The antibody in this example covers a patch of strands and loops on an SHSP domain-containing protein from Candidatus Magasanikbacteria. The surface mixes small and hydrophobic side chains with charged ones, mostly acidic, and leaves stretches of backbone available for hydrogen bonding.

Target sequence: MAHPYLFDNQNRVESLSDIVGEGELPVDVAETPDTLIVVAPIPGVDPDKIEIHLDGDVLTIRGSRTRELVKTAEHFYSEECFWGDFSRSVILPVEVKADEAEARFKNGMLTLTIPKQTKSHHIPIVVVDEE

Starting antibody Fv: VH: QVQLVQSGAEVKKPGSSVKVSCKASGGSFGSAVISWVRQAPGQGLEWMGGIDLNRGTTNYAQKFQGRVTITADESTSTAYMELSSLRSEDTAVYYCARENSLKGLSGRNLIWGQGTMVTVSS VL: DIQMTQSPSTLSASVGDRVTITCRASQSIDDDLAWYQQKPGKAPKLLIYKASNLKSGVPSRFSGSGSGTEFTLTISSLQPDDFATYYCQQRESYPYTFGGGTKVEIK

Co-folded model of the target and the binder:
């Protein structure tokens, strides 16, 4: 869920996105031996409006979701979906080849695949190579 | 790392067609835009068109509209550019180039093929 | 179509010189400009993307600047390996047009 909570409660500020009024995009970060994979739900978002910034080890994803129904709705009985600007910044756990990053959008899901600088193994070499 | 390998040089007669292939290895083919750029001898670079595999769309420069067809086969990771009604002015090196379709990634991992010389002579 | 006017068309410089190449767009392209290096018989090579971002592996003597309609590529201290032709390309909208090129000749 990108942005579940903006309470009428001035005491709840839990992220930078709360402070600036942006929703927080949920992400999964996973890896294979060769790649880092980031998956994010972006239903209702124009792929051309998604901004992806990879600076050093910081990945930032920004986008916006516009509610078209608002133009014709007279009254809302429930408003739980997030509409408006959202973002997520994450520190990547491994060094990556940023220039080889690739993104795919299908079925409302963004998949970002970034090759690693150094391949990792199923069993961490650190366990074997500790001093 | 992504690599693009193009088909070999061709010699064609005026009025015929040429179809140049561009095979990608590495990377995700389905998330790419494959563009075609040509360069006549001693001349600059000229963008011809491209296919966005993520969106399933094509775009052509107006100069080539009606003569160029760009297609792709995802099962072989190969894009094709076909230019019809060839003229001597179409003598050029034809390049394919690969980039990502999403804003923010576009251009930063652009990779070029080695080029294909097409000579149109009678 | 967005026209890209690149200047100069040819320049001669000595090793160690500072070289500046300019590119002007017929309308605003924000920062959606790329710079390429091309050596004879070779495919173009990306140097700079989004006007000012140096591609990984490109020497730091290369830099790009500008936004809107006017852009520059700078080589701070020309090296023998920098003999080549340089192109700009706008990537704001289709068709992604190129500048006419600048041939850099080393004395």
């Amino acid at each position: 869920m990108a942005h579940p909570y903006l309470f009428d409660n001035q005491n709840r500020v839990e992220s930078l996105s709360d402070i600036v009024g942006e929703g927080e995009l949920p992400v999964d970060v996973a890896e294979t031996p060769d790649t880092l994979i980031v998956v994010a739900p972006i239903p209702g978002v124009d792929p051309d409006k998604i901004e992806i910034h990879l600076d050093g080890d910081v990945l930032t994803i920004r986008g916006s979701r516009t509610r078209e129904l608002v133009k014709t709705a007279e009254h809302f009985y429930s408003e739980e979906c997030f509409w408006g600007d959202f973002s997520r910044s994450v520190i990547l756990p491994v060094e990556v080849k940023a220039d080889e990053a690739e993104a795919r959008f299908k079925n409302g899901m963004l998949t970002l695949t970034i090759p690693k600088q150094t391949k990792s193994h199923h069993i961490p070499i650190v366990v074997v190579d500790e001093e | 790392q992504v690599q693009l390998v193009q088909s070999g040089a061709e010699v064609k007669k005026p009025g015929s067609s040429v179809k140049v292939s561009c095979k990608a290895s590495g990377g995700s083919f389905g998330s790419a835009v494959i563009s075609w750029v040509r360069q006549a001898p001693g001349q600059g670079l000229e963008w011809m068109g491209g296919i966005d595999l993520n969106r399933g769309t094509t775009n052509y420069a107006q100069k080539f509209q009606g003569r160029v067809t760009i297609t792709a086969d995802e099962s072989t990771s190969t894009a094709y550019m076909e230019l019809s009604s060839l003229r001597s002015e179409d003598t050029a090196v034809y390049y394919c180039a690969r980039e990502n379709s999403l804003k923010g990634l576009s251009g930063r991992n652009l990779i070029w093929g080695q080029g294909t010389m097409v000579t149109v002579s009678s | 179509d967005i026209q890209m006017t690149q200047s100069p068309s040819t320049l001669s410089a000595s090793v160690g010189d500072r070289v500046t190449i300019t590119c002007r767009a017929s309308q605003s392209i924000d920062d959606d400009l790329a710079w390429y290096q091309q050596k004879p018989g070779k495919a173009p090579k990306l140097l700079i993307y989004k006007a000012s971002n140096l591609k990984s592996g490109v020497p730091s003597r290369f830099s790009g600047s500008g936004s809107g309609t006017e852009f520059t590529l700078t080589i701070s201290s020309l090296q023998p390996d920098d003999f080549a032709t340089y192109y700009c390309q706008q990537r704001e909208s289709y068709p992604y047009t190129f500048g006419g090129g600048t041939k850099v000749e080393i004395k």

Residues are numbered sequentially along each chain, rather than by an antibody numbering scheme. All structures here are predicted, and every effect on binding is a judgment computed from the modelled interface, not a measurement.

At the start, CDR-H3 supplies the nonpolar contacts of heavy-chain Leu102 and Leu105, which between them cover the target's Pro47, Ile52 and the stretch from Ala101 to Ala103. Heavy-chain Arg55, Arg98 and Arg108 form salt bridges with the target's Asp48, Glu102 and Asp99, respectively, and light-chain Lys55 also pairs with Asp99. Each variant is made from, and compared with, the parent sequence, meaning the best design up to that point.

The first variant combines heavy-chain G104S and L105Y in CDR-H3, and it outperforms the starting antibody in silico. Gly104 only grazes the target's Ile52, whereas serine hydrogen-bonds to that residue's backbone and rests against Glu51. Tyr105 keeps the leucine's contacts with the target's Ile52 and Ala101, gives up Glu102 and Ala103, and adds a hydrogen bond to the backbone of Ala98. Nearby, heavy-chain Asn100 and Arg108 gain hydrogen bonds to the target backbone at Ala101 and Leu54. The loop appears better anchored, although the credit cannot be divided between the substitutions. Both enter the parent sequence.

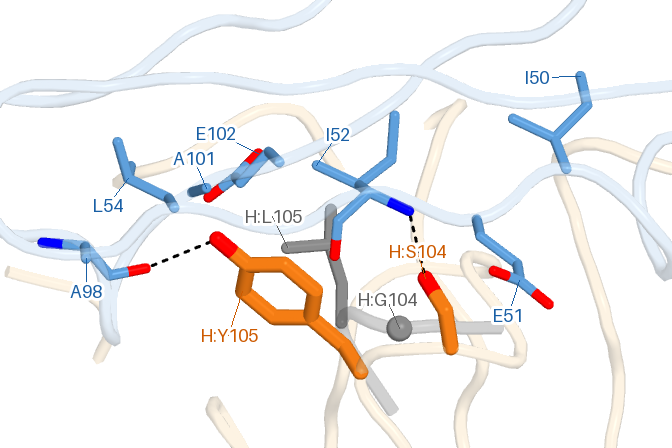
Heavy-chain G104S and L105Y near the target's Glu51, Ile52, Ala98 and Ala101, with old side chains in gray, new ones in orange and target residues in blue. Only one of the repeated predictions is pictured each time, with dashes for its possible hydrogen bonds; a bond that most other predictions lack is treated as absent in the text.

Heavy-chain S28Y, in CDR-H1, also outperforms the parent sequence in silico. Ser28 uses its backbone to hydrogen-bond to the target's Glu102, and the tyrosine trades this for contact with Arg104. An aromatic ring offers a broad face for the long arginine side chain to lie against, which may be worth more than the lost bond. Tyr28 is carried forward.

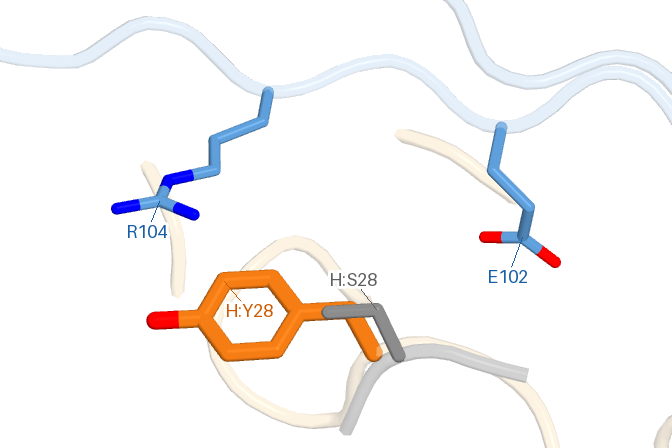
Heavy-chain S28Y with the target's Glu102 and Arg104.

With heavy-chain L102I, the computed result is essentially unchanged. Leucine at this CDR-H3 position now touches the target's Ile52, Ala103 and Phe105. Isoleucine keeps Ile52 and Ala103 but exchanges Phe105 for Ala101 and Glu102. The two isomers seem to cover this largely nonpolar area about equally well, and the parent sequence retains leucine.

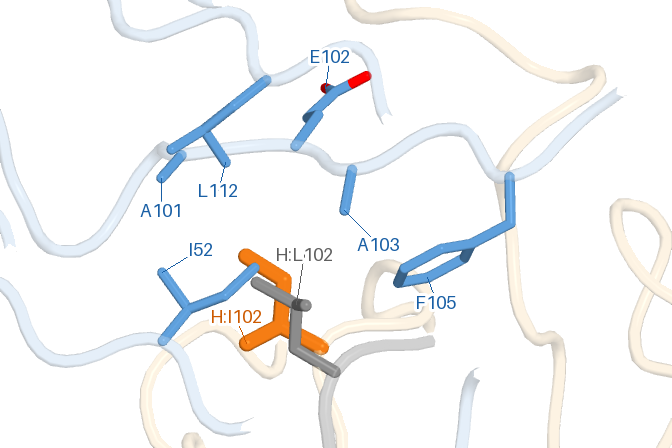
Heavy-chain L102I among the target's Ile52, Ala101, Glu102, Ala103 and Phe105.

The heavy-chain S104N variant underperforms severely in silico. Locally little changes, since asparagine, like serine, contacts the target's Glu51 and bonds to the backbone of Ile52. The losses lie elsewhere: heavy-chain Asn100 loses its hydrogen bond to Ala101, and Arg108 loses both its bond to Leu54 and its salt bridge with Asp99. Accommodating the larger amide probably shifts the loop, a reminder to inspect a substitution's neighbours as well. Serine stays.

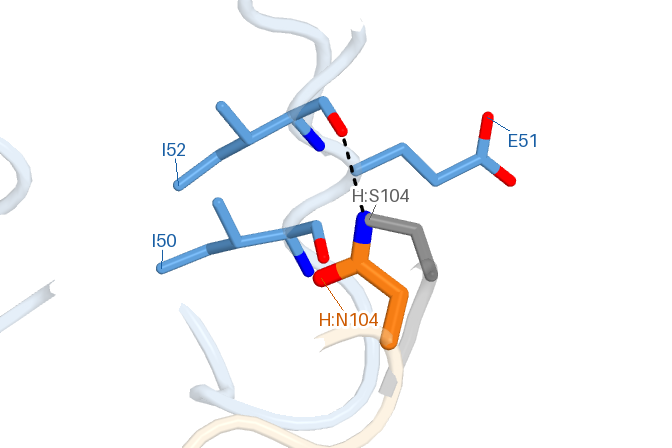
Heavy-chain S104N beside the target's Ile50, Glu51 and Ile52.

Back in CDR-H1, heavy-chain Y28R underperforms the parent sequence in the model. The tyrosine lies against the target's Arg104, but the arginine finds no lasting contact with the target. A positive charge might seem suited to an acidic surface, yet here it replaces a residue whose partner is itself positive. Losing the ring contact, perhaps along with charge repulsion, would explain the result, and the variant is dropped.

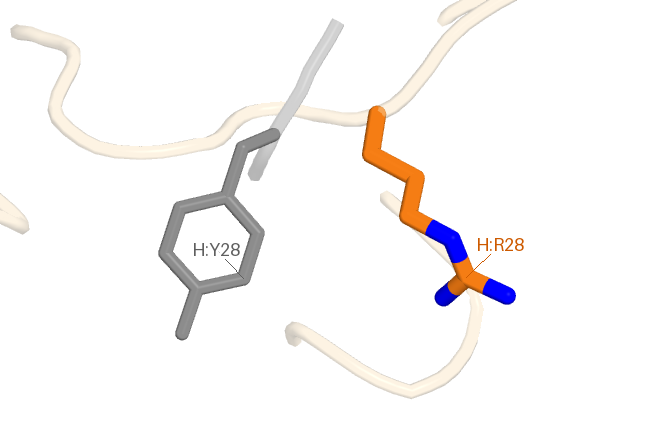
Heavy-chain Y28R, with the old binder laid onto the new pose and no target residue near enough to be drawn.

Enlarging a CDR-H3 ring through heavy-chain Y105W gives a variant that underperforms in silico. Tryptophan still touches the target's Ile52 and Ala101 and adds Glu102, but it bonds to the backbone of Ile52 in place of Ala98. Meanwhile, heavy-chain Ser104 loses its hold on Glu51 and Ile52, and Arg108 loses its bond to Leu54. The bulkier ring seems to make its contacts at its neighbours' expense, so tyrosine is kept.

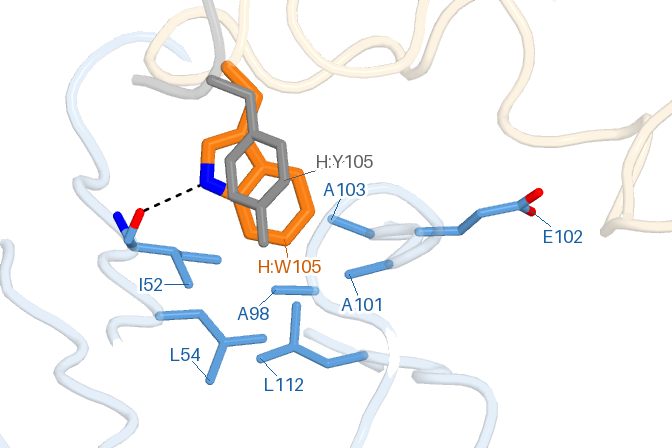
Heavy-chain Y105W with the target's Ile52, Leu54, Ala98, Ala101 and Glu102.

Pairing heavy-chain R55K with S104G produces a variant that performs on a par with the parent sequence in silico. In CDR-H2, lysine preserves the arginine's salt bridge to the target's Asp48. Glycine gives up the serine's hydrogen bond and only brushes the target's Glu51, Ile52 and His53, while heavy-chain Lys103 picks up contact with Glu51. Each substitution may be tolerated, or their effects may cancel. Neither is adopted.

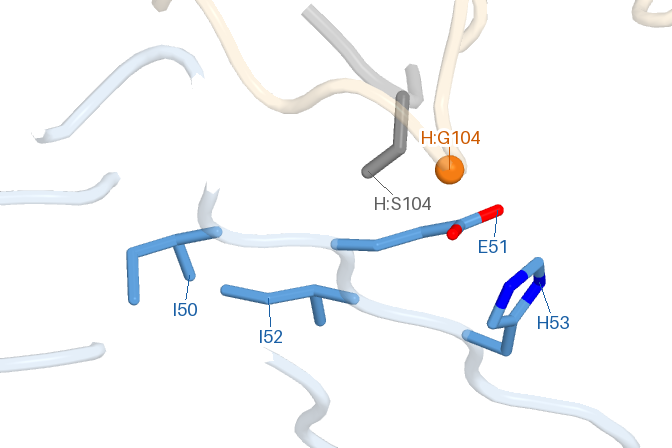
Heavy-chain S104G next to the target's Ile50, Glu51, Ile52 and His53.

Heavy-chain N100M, in CDR-H3, outperforms the parent sequence in silico. The asparagine's hydrogen bond to the target's Ala101 backbone gives way to a methionine lying along Ala101, Glu102 and Ala103. Heavy-chain Tyr28 also gains contact with Glu102 and Ala103, and Ser31 bonds to the backbone of Phe105, though a few contacts elsewhere lapse. Alanines leave room for a flexible, nonpolar side chain to approach closely, which likely favors methionine. It joins the parent sequence.

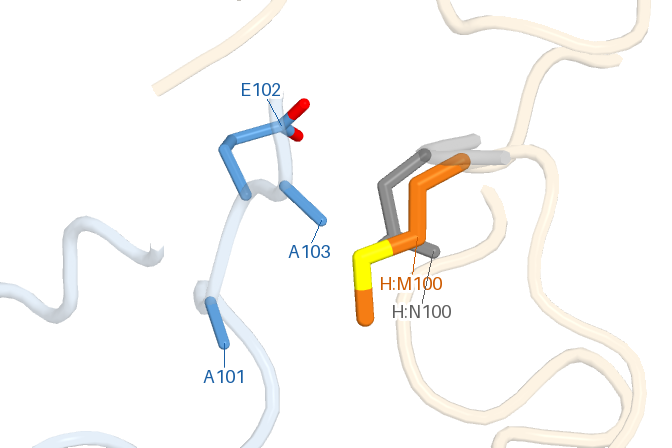
Heavy-chain N100M with the target's Ala101, Glu102 and Ala103.

A variant carrying heavy-chain R98H and S104I underperforms by a wide margin in silico. The model cannot place it reliably on the target, so only the former contacts can guide an explanation. Histidine is shorter than arginine and mostly uncharged, making it a poor substitute in the salt bridge to the target's Glu102. Isoleucine puts a branched, nonpolar group where serine bonds to the Ile52 backbone. Either could be responsible, and both are discarded.

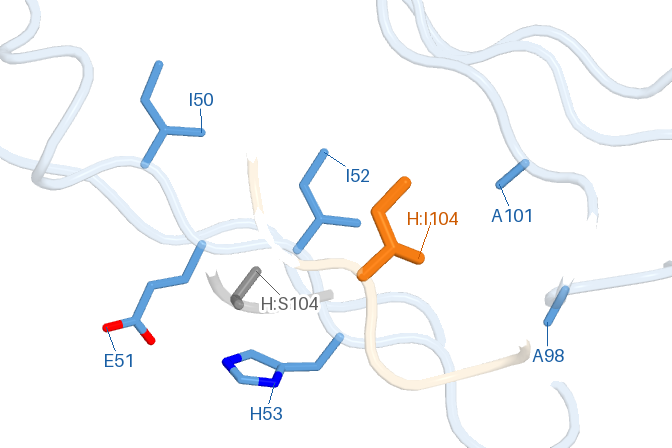
Heavy-chain S104I near the target's Glu51, Ile52 and His53, with the variant laid onto the earlier design's pose.

Heavy-chain S104G together with Y105D likewise underperforms heavily, with no trustworthy predicted binding arrangement. The pair removes the serine's bond to the target's Ile52 and the tyrosine's contacts with Ala98 and Ala101. Since glycine was tolerated alongside R55K, suspicion falls more on the aspartate, which replaces a ring with a negative charge near an acidic loop of the target. It is not tested alone, however. The parent sequence stands.

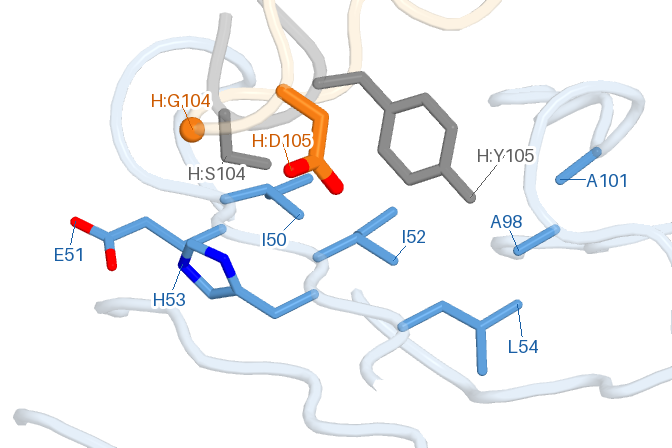
Heavy-chain S104G and Y105D with the target's Glu51, Ile52, Ala98 and Ala101.

When heavy-chain S31T is combined with S104A, the variant underperforms sharply in silico, and its position on the target is uncertain. In the parent sequence, Ser31 of CDR-H1 bonds to the target backbone at Phe105, and Ser104 does so at Ile52. Threonine adds a methyl group and alanine removes a hydroxyl, so both bonds could be disturbed. The available contacts do not explain why such modest changes cost so much. Both serines remain.

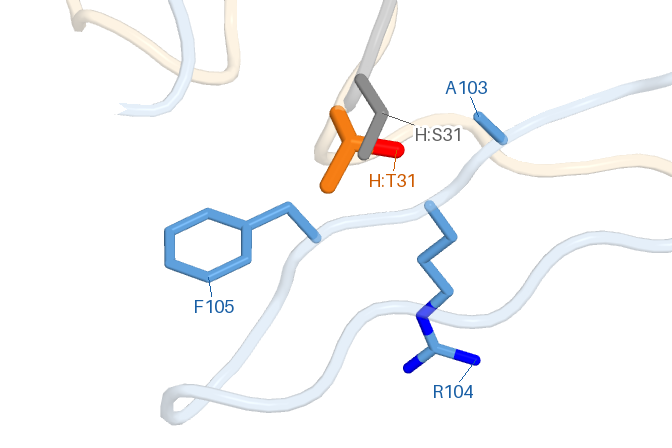
Heavy-chain S31T beside the target's Ala103, Arg104 and Phe105.

The combination of heavy-chain S31Y and N109G also greatly underperforms in silico, again without a dependable model of the complex. Tyrosine may be too large for the place where Ser31 meets the target's Phe105 backbone. At the end of CDR-H3, glycine removes the asparagine side chain that bonds to the target's Ala101 and could loosen the loop. These possibilities cannot be separated, and neither substitution is kept.

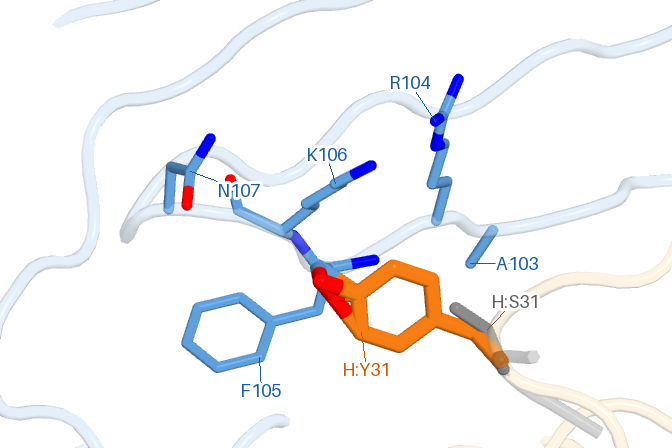
Heavy-chain S31Y with the target's Ala103, Arg104, Phe105, Lys106 and Asn107.

Heavy-chain L102V with light-chain Y94F outperforms the parent sequence in silico. By this stage Leu102 touches the target's Ile50 and Ile52, and the smaller valine contacts Ile52 and Phe105 instead. Heavy-chain Tyr105 regains contact with Ile52 while losing its packing against Ala98, and Ser31 returns to Arg104. Valine may let the loop settle more comfortably. Position 94 in CDR-L3 makes no persistent target contact with either ring, but an indirect contribution remains possible. Both substitutions are carried forward.

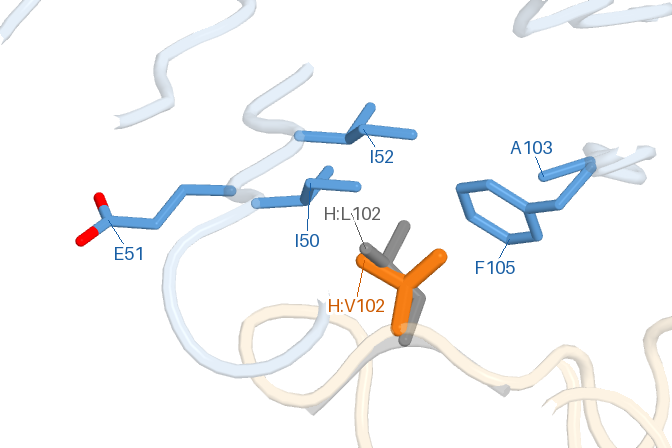
Heavy-chain L102V with the target's Ile50, Ile52 and Phe105.

Heavy-chain R108K, in CDR-H3, underperforms dramatically in silico. Arginine bonds to the backbone of the target's Leu54 while also lying against Asp99 and forming a salt bridge with it. Lysine keeps only the Leu54 bond, and heavy-chain Met100 loses contact with Ala101. Arginine's broad guanidinium group can probably serve both partners at once in a way that lysine's single amine cannot, so conserving charge is not enough. Arginine is retained.

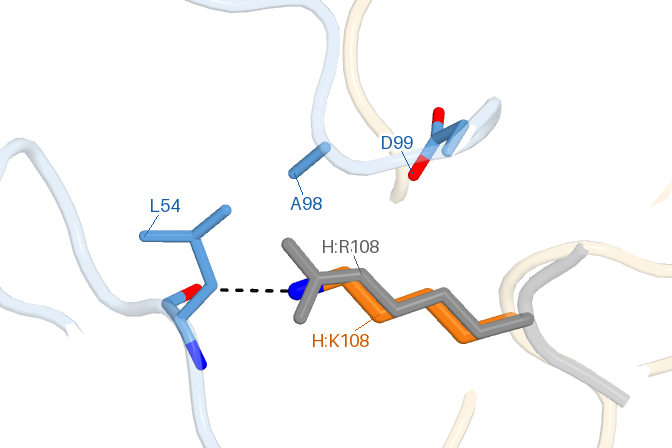
Heavy-chain R108K with the target's Leu54, Ala98 and Asp99.

The best design overall therefore carries heavy-chain S28Y, N100M, L102V, G104S and L105Y, plus light-chain Y94F. It far outperforms the starting antibody in silico, and its interface is predicted with confidence.

Final antibody Fv: VH: QVQLVQSGAEVKKPGSSVKVSCKASGGYFGSAVISWVRQAPGQGLEWMGGIDLNRGTTNYAQKFQGRVTITADESTSTAYMELSSLRSEDTAVYYCAREMSVKSYSGRNLIWGQGTMVTVSS VL: DIQMTQSPSTLSASVGDRVTITCRASQSIDDDLAWYQQKPGKAPKLLIYKASNLKSGVPSRFSGSGSGTEFTLTISSLQPDDFATYYCQQRESFPYTFGGGTKVEIK

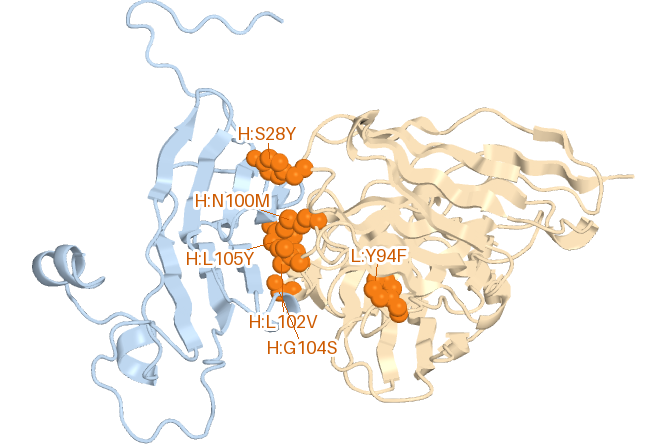
The whole final complex, with the target in pale blue, the binder in pale orange and side chains that differ from the start as orange spheres.

The predictions favor a binder that combines nonpolar coverage of this surface with hydrogen bonds to its backbone. In the heavy chain, that means methionine at 100 along the target's Ala101 to Ala103, an aliphatic residue at 102 against Ile52 and Phe105, and a small residue at 104, where serine bonds to Ile52. Tyrosine suits heavy-chain 105, reaching the target's Ala98 backbone, and heavy-chain 28, where it finally spans Glu102 to Arg104 and bonds to Thr113. Positive side chains meet the target's acids: heavy-chain 55 at Asp48, Arg98 at Glu102, and Arg108 with light-chain Lys55 at Asp99.

The predictions disfavor arginine at heavy-chain 28, asparagine at 104, tryptophan at 105 and lysine at 108. Heavy-chain Ser31, Arg98 and Asn109 are best left in place as well, though the evidence for them comes only from paired substitutions.